Student: The target is a DUF503 domain-containing protein from Candidatus Coatesbacteria.

Target sequence: MLYVGVLEAELFIPEARSKKERRRVVNSLKERARSRYKIAAAEVGDADRLQAATLAFATAAGSCTTVEETLDTIERLVYSGEAEVTWIRRAVRSAEELWD

Starting binder: SYIGPVLEVLSYLKEKYSKNARAVRNIDKLKTIYGQGRLKEGKLAVEGLAESKDPDIREAMQFLLEPVNIWEAADKAANNQ

Predicted starting complex, target first:
Amino acid sequence: MLYVGVLEAELFIPEARSKKERRRVVNSLKERARSRYKIAAAEVGDADRLQAATLAFATAAGSCTTVEETLDTIERLVYSGEAEVTWIRRAVRSAEELWD
Amino acid sequence: SYIGPVLEVLSYLKEKYSKNARAVRNIDKLKTIYGQGRLKEGKLAVEGLAESKDPDIREAMQFLLEPVNIWEAADKAANNQ
Repeated sequence: MLYVGVLEAELFIPEARSKKERRRVVNSLKERARSRYKIAAAEVGDADRLQAATLAFATAAGSCTTVEETLDTIERLVYSGEAEVTWIRRAVRSAEELWD
Repeated sequence: SYIGPVLEVLSYLKEKYSKNARAVRNIDKLKTIYGQGRLKEGKLAVEGLAESKDPDIREAMQFLLEPVNIWEAADKAANNQ
């Protein structure tokens, strides 16, 4: 059965002194996440915030356990980075929940 | 649950690393997470922070991670989770 997982992370980037440095920190996280598994990563929300960013991640797999393990890996990755985590939220849904 | 022991270790670590503001902010965030009973999120945060490039944060979280793993395993065995 298809399962979809999403994770949203709000980040604080205390060392970002320019839009270029902010972009480097954000892009580094996105690329590290993308290299892990079959995962989509994107910045969402207002990118004009110099020291803050919201990142979104999505993954899909044939088991809930696989999806949850991927989200756990992403969460650990986000905490290991240069940015500080303000909050994280995540959800896993089955195809039946998505399609009704 | 093992929340109490974790909070005691976090208070010790906050004192030990009190001159590193980034470490203090991360420790205070963990105290909030664990204090609210968010054990899975707390565990993932400690694991991630144990790989931090900040040597104080990395050292503090590696110190905390071992007892957290032991307490989590004991708690799950006691509650059949």

Tutor: All structures and outcomes here are computed, and no experiment supports them.

Student: Is K40E+E51L, in the binder's third helix, a neutral change for binding?

Tutor: The starting binder, our reference, has no reliable placement on the target, so Lys40 and Glu51 have no known partners. The pair is predicted to be detrimental. The mutant has no reliable placement either, so contacts cannot say why.

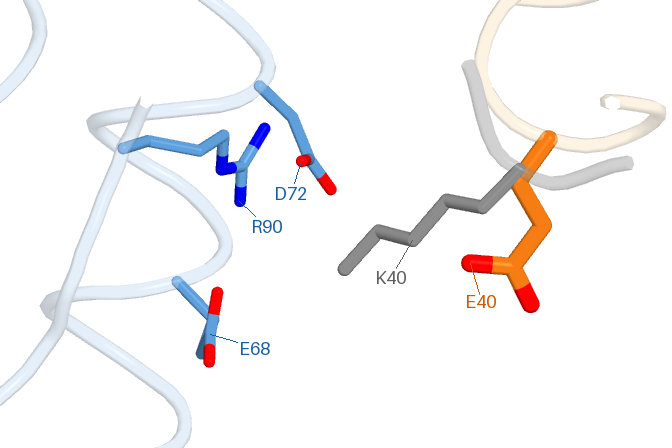
K40E near target Glu68, Asp72 and Arg90, with the old side chain gray, the new one orange and target residues blue. Only one of the repeated predictions is pictured each time, with dashes for its possible hydrogen bonds; the discussion ignores those that don't recur across predictions.

Student: Suppose A45E+G48W were present, enlarging two small residues in that helix. Would this be a poorer binder?

Tutor: Yes, a poorer one in the prediction. Adding a charge and a bulky ring leaves its position uncertain.

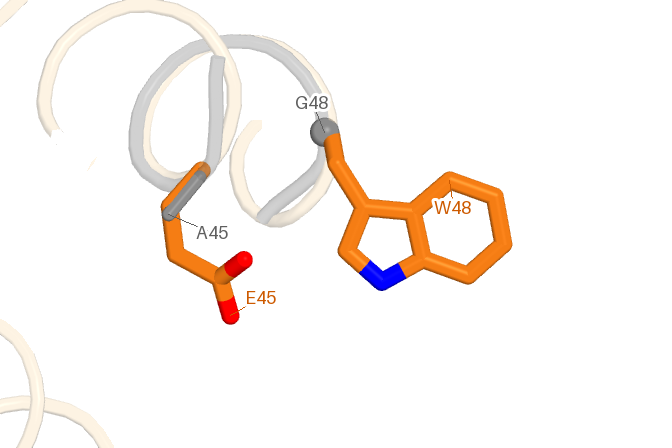
G48W and A45E, with the old binder superimposed on the new pose and no target residue close enough to draw.

Student: How would K40Y+L44D, also in helix 3, change engagement with the target?

Tutor: It weakens predicted engagement. The helix loses a positive charge and a hydrophobic side chain, but with no dependable pose I cannot blame either.

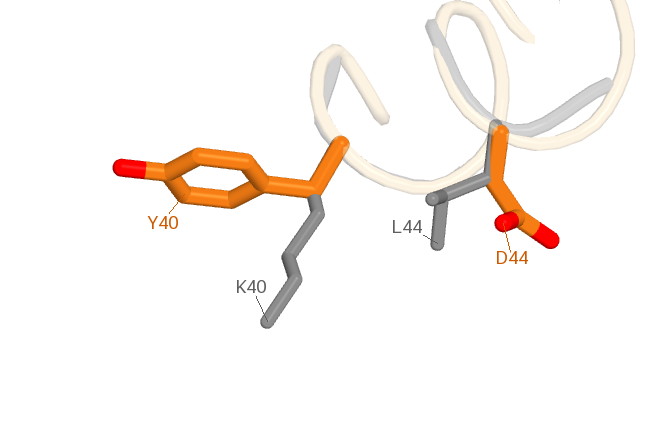
L44D and K40Y, with the old binder overlaid on the new pose and no target residue in range.

Student: Is L44K+A45Y+G48D neutral?

Tutor: No, it is modelled as detrimental. These swaps put charges and a large ring along one face of helix 3, and no convincing complex emerges.

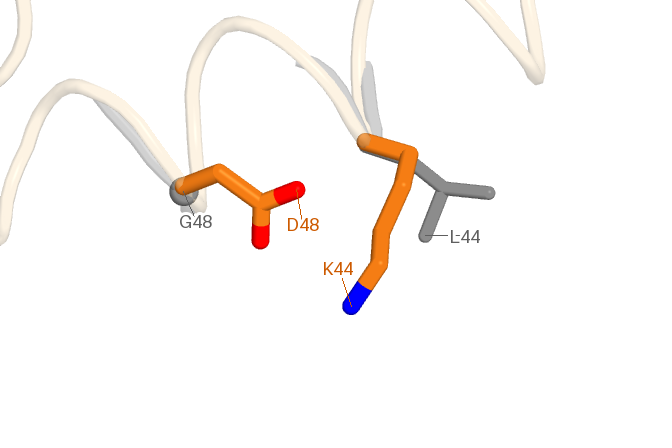
L44K and G48D, with the old binder aligned to the new pose and no target residue near enough to show.

Student: Suppose we had R25Q+E41R, removing a positive charge from helix 2 and reversing a negative one in helix 3. Would binding suffer?

Tutor: Yes, it is expected to. The placement is still too uncertain to assign partners.

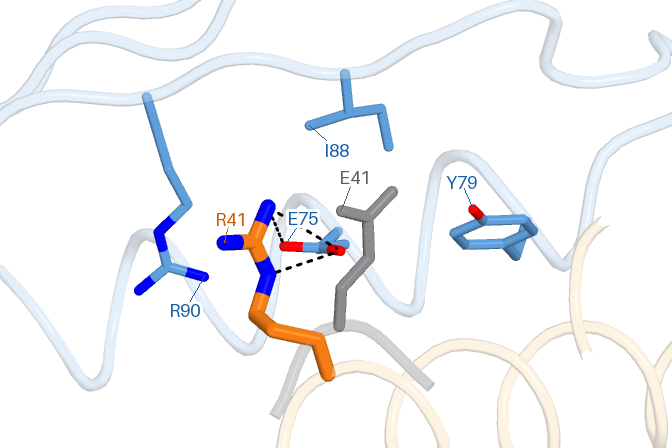
E41R with target Glu75, Tyr79, Ile88 and Arg90.

Student: How would K29R+V46I, conservative swaps in helices 2 and 3, change engagement?

Tutor: Predicted engagement stays about the same. The binder remains without a settled pose, and we keep the reference.

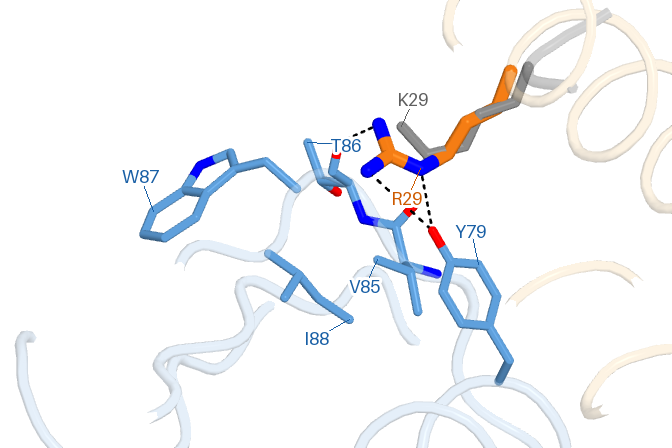
K29R with target Tyr79, Val85, Thr86, Trp87 and Ile88.

Student: Is R25L+L44H, in the same two helices, neutral?

Tutor: No, it is computed to be detrimental. Position 25 turns hydrophobic and 44 more polar, with no trustworthy contacts to explain the loss.

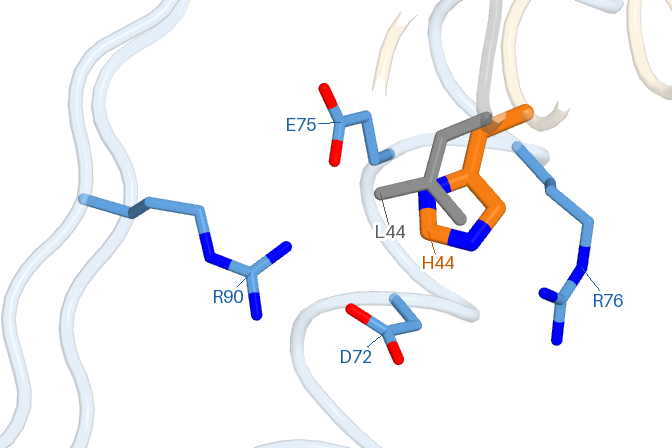
L44H with target Asp72, Glu75, Arg76 and Arg90.

Student: Suppose helix 3 carried A45V+L49I. Would that make a poorer binder?

Tutor: Yes, according to the prediction. The pose stays unresolved. Both new side chains branch next to the backbone, which helices tend to disfavor, so that may contribute.

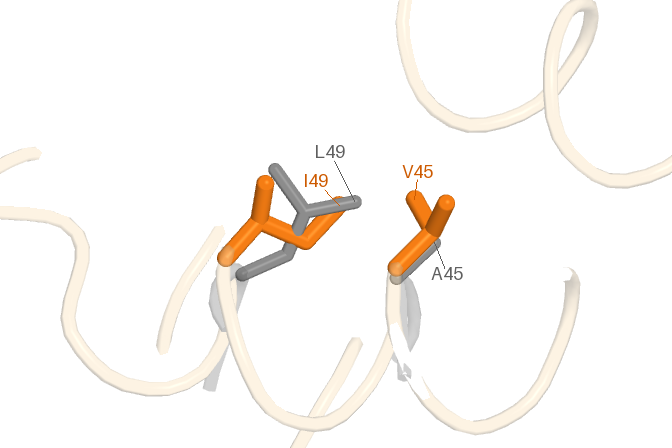
A45V and L49I, with the old binder superimposed on the new pose and no target residue in range.

Student: What would K40R+A45L do to engagement?

Tutor: It weakens it in the model. Position 40 keeps its charge and 45 gains bulk, but there is still no firm interface to interpret.

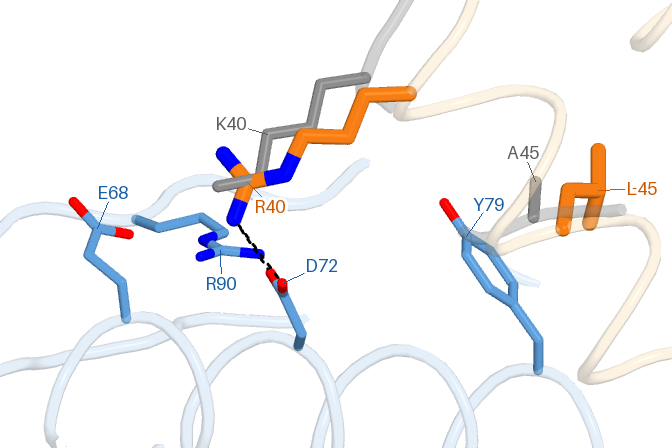
K40R and A45L with target Glu68, Asp72, Tyr79 and Arg90.

Student: Is E47F+E51H, replacing two acids in helix 3 with rings, neutral?

Tutor: No, it is predicted to be detrimental. The binder again lacks a definite position, so the cause is unclear.

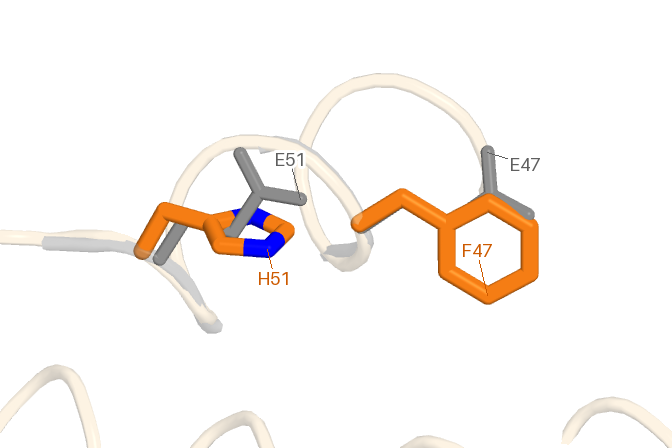
E47F and E51H, with the old binder overlaid on the new pose and no target residue close enough to draw.

Student: Suppose K29R+E41P were present, in helices 2 and 3, where neither old residue has a known partner. Would this be a poorer binder?

Tutor: No, a far better one in the prediction, and it becomes the reference. There is now a credible pose. Binder Arg29 forms a salt bridge with target Glu84, hydrogen-bonds to the backbone of Val85 and rests against that residue. Binder Pro41 only grazes target Glu75.

Student: Which swap is responsible?

Tutor: K29R made little difference alongside V46I, so the proline probably matters, perhaps together with the arginine. Losing Glu41 may relieve repulsion from target Glu75, or proline may reshape the helix. E41P never appears alone, so both ideas are inferences.

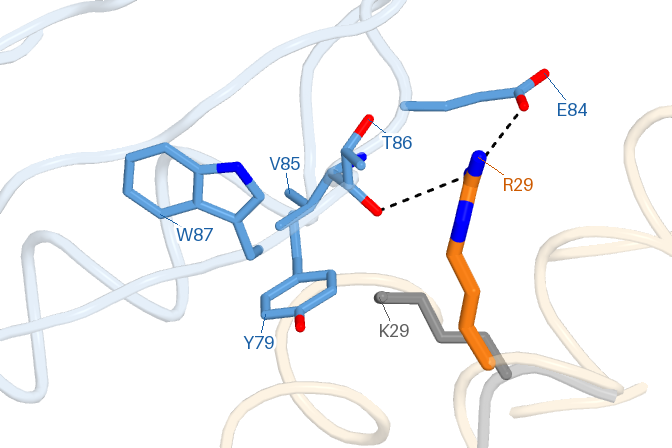
K29R with target Tyr79, Glu84, Val85, Thr86 and Trp87.

Student: In this reference, binder Arg25 pairs with target Glu84, Pro41 brushes Glu75, and Leu44 lies against Asp72, Glu75 and Arg76. How would R25Y+P41N+L44N change engagement?

Tutor: It greatly weakens predicted engagement, and the reliable pose is lost. Tyrosine cannot replace the salt bridge, asparagine offers less nonpolar surface than leucine, and the proline is gone. Any of these could contribute.

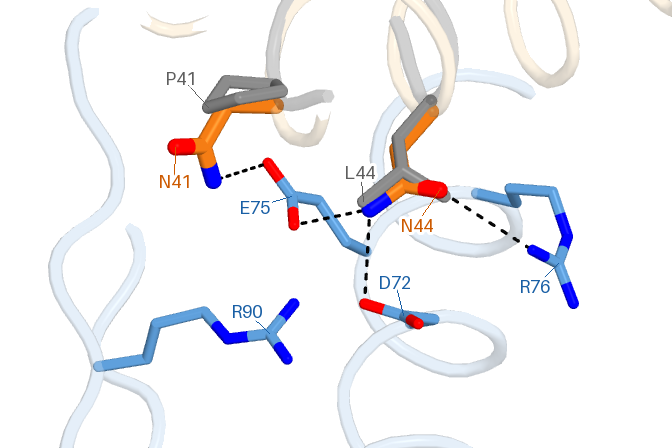
L44N and P41N with target Asp72, Glu75, Arg76 and Arg90.

Student: Binder Lys40 makes a salt bridge with target Asp72 but sits near the like-charged Arg90, and Leu44 lies on the target helix. Is K40R+L44F neutral?

Tutor: No, it is modelled as severely detrimental. Yet Arg40 still pairs with Asp72, and Phe44 touches the same residues as leucine, so the contacts do not explain the drop. The larger side chains may simply fit less well.

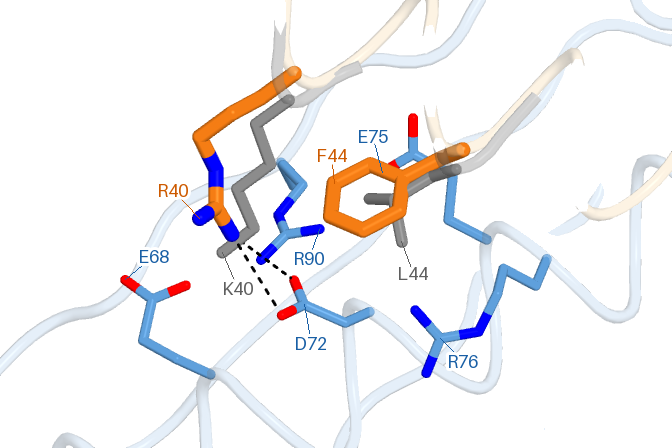
L44F and K40R with target Glu68, Asp72, Glu75, Arg76 and Arg90.

Student: Binder Arg22 hydrogen-bonds to the backbone of target Gly81 and Glu82, and both leans on and pairs with Glu84. Arg29 holds Glu84 and Val85. Would R22Q+R29K make a poorer binder?

Tutor: Yes, it is expected to. Gln22 only skims target Glu82, and Lys29 scarcely reaches Val85 and Thr86. Binder Arg25 now rests on Glu84 and Lys53 pairs with Glu82, but that apparently falls short. Arginine's long reach and multiple hydrogen-bond donors probably suit this mix of acids and backbone, though the two swaps cannot be separated.

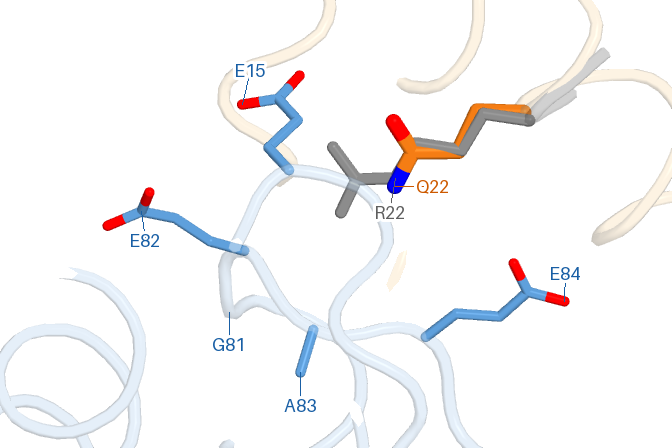
R22Q with target Glu15, Gly81, Glu82, Ala83 and Glu84.

Student: Binder Glu47 lies against target Arg76 and forms a salt bridge with it, while Leu44 touches Asp72, Glu75 and Arg76. How would L44F+E47I change engagement?

Tutor: It sharply weakens computed engagement, leaving no dependable pose. Isoleucine cannot balance the charge on Arg76. Both mutants with Phe44 fare much worse, which casts suspicion on the ring, but each carries another swap.

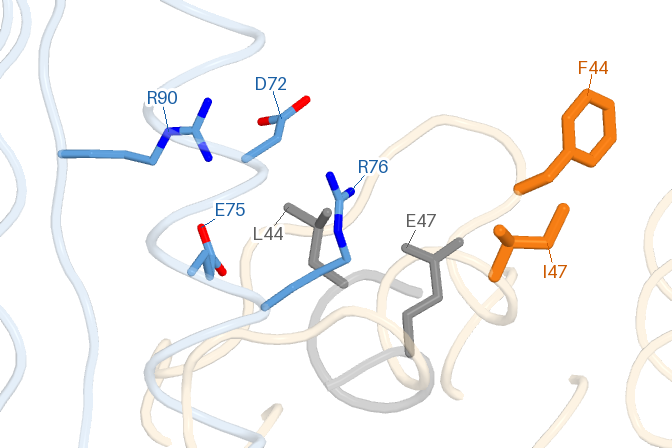
L44F and E47I, overlaid on the reference pose, with target Asp72, Glu75, Arg76 and Arg90.

Student: Binder Thr32 in helix 2 and Glu66 in helix 4 have no lasting contact with the target. Is T32V+E66Q neutral?

Tutor: No, it is predicted to be beneficial, and this mutant becomes the reference. Neither new residue makes steady contact, so any effect is probably indirect, perhaps through the binder's fold or its reduced negative charge.

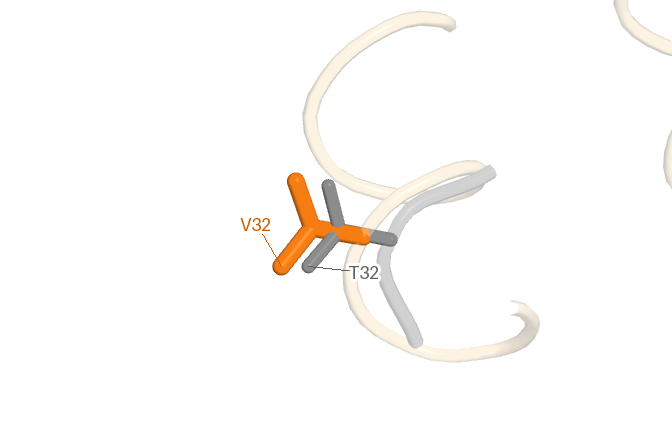
T32V, with no target residue near enough to show.

Student: Binder Asn26 in helix 2 just grazes target Glu84, while Tyr12 in helix 1 and Val46 in helix 3 make no steady contact. Suppose Y12E+N26A+V46I were present. Would binding be poorer?

Tutor: No, it is modelled as better, and all three swaps join the reference. None of the new residues holds the target, so contacts do not explain the gain. Alanine favors helices more than asparagine does and might steady the arginine-bearing helix, but its share is unknown.

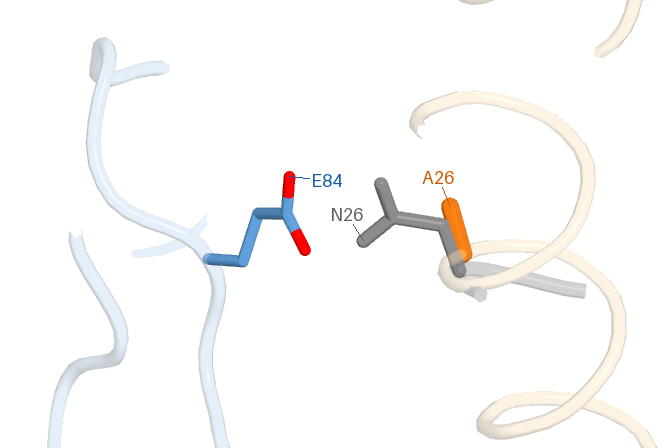
N26A with target Glu84.

Student: Binder Ala21 in helix 2, and Pro55 and Phe63 in helix 4, have no consistent target partners. How would A21K+P55K+F63Y change engagement?

Tutor: It leaves predicted engagement essentially unchanged, so the reference stays. The new side chains make no steady contact either, which may be why they are tolerated.

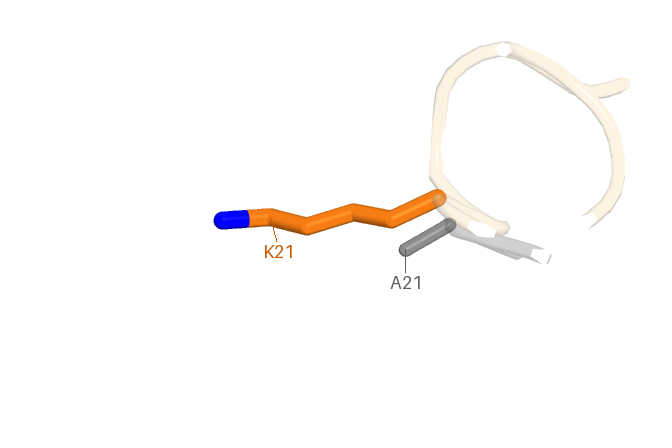
A21K, with no target residue in range.

Student: Which design comes out best overall?

Tutor: The one carrying Y12E+N26A+K29R+T32V+E41P+V46I+E66Q. It has a confidently modelled interface and is predicted to bind far better than the start.

Its sequence is: SYIGPVLEVLSELKEKYSKNARAVRAIDRLKVIYGQGRLKPGKLAIEGLAESKDPDIREAMQFLLQPVNIWEAADKAANNQ

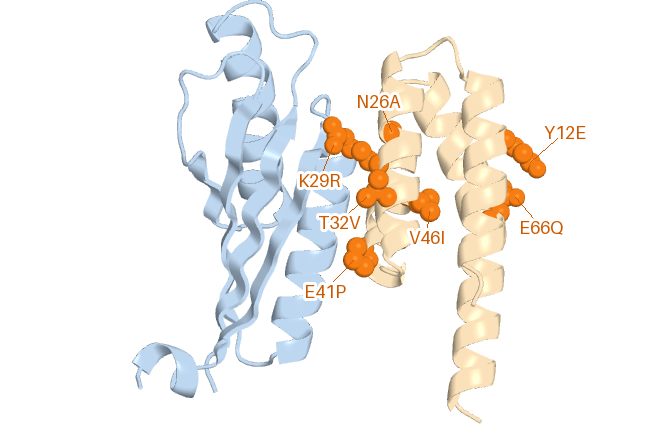
The final complex, with the target pale blue, the binder pale orange and side chains that differ from the start as orange spheres.

Student: What does this target want from a binder?

Tutor: The predictions favor arginines on binder helix 2, facing the target's acidic loops and strand. In the final model, Arg22 pairs with target Glu15 and Glu84 and hydrogen-bonds to the Glu82 backbone. Arg25 pairs with Glu84 and rests on Phe12. Arg29 lies against Val85 and bonds to its backbone, though its earlier salt bridge is absent.

On binder helix 3, they favor charges that complement the target helix: Lys40 for Asp72, despite nearby Arg90, and Glu47 for Arg76. Modest nonpolar side chains supply the packing, with Leu44 against target Asp72, Glu75 and Arg76, and Ala45 and Leu49 on Tyr79. Pro41 is worth keeping, since it arrives with Arg29 in the large predicted gain.

They argue against replacing those arginines, removing the acid at 47, making 44 polar or aromatic, or enlarging 45. These warnings all come from combined swaps, and the one about 45 rests on mutants without a reliable pose. Positions outside the contact surface also deserve attention, since changes there can improve predicted binding.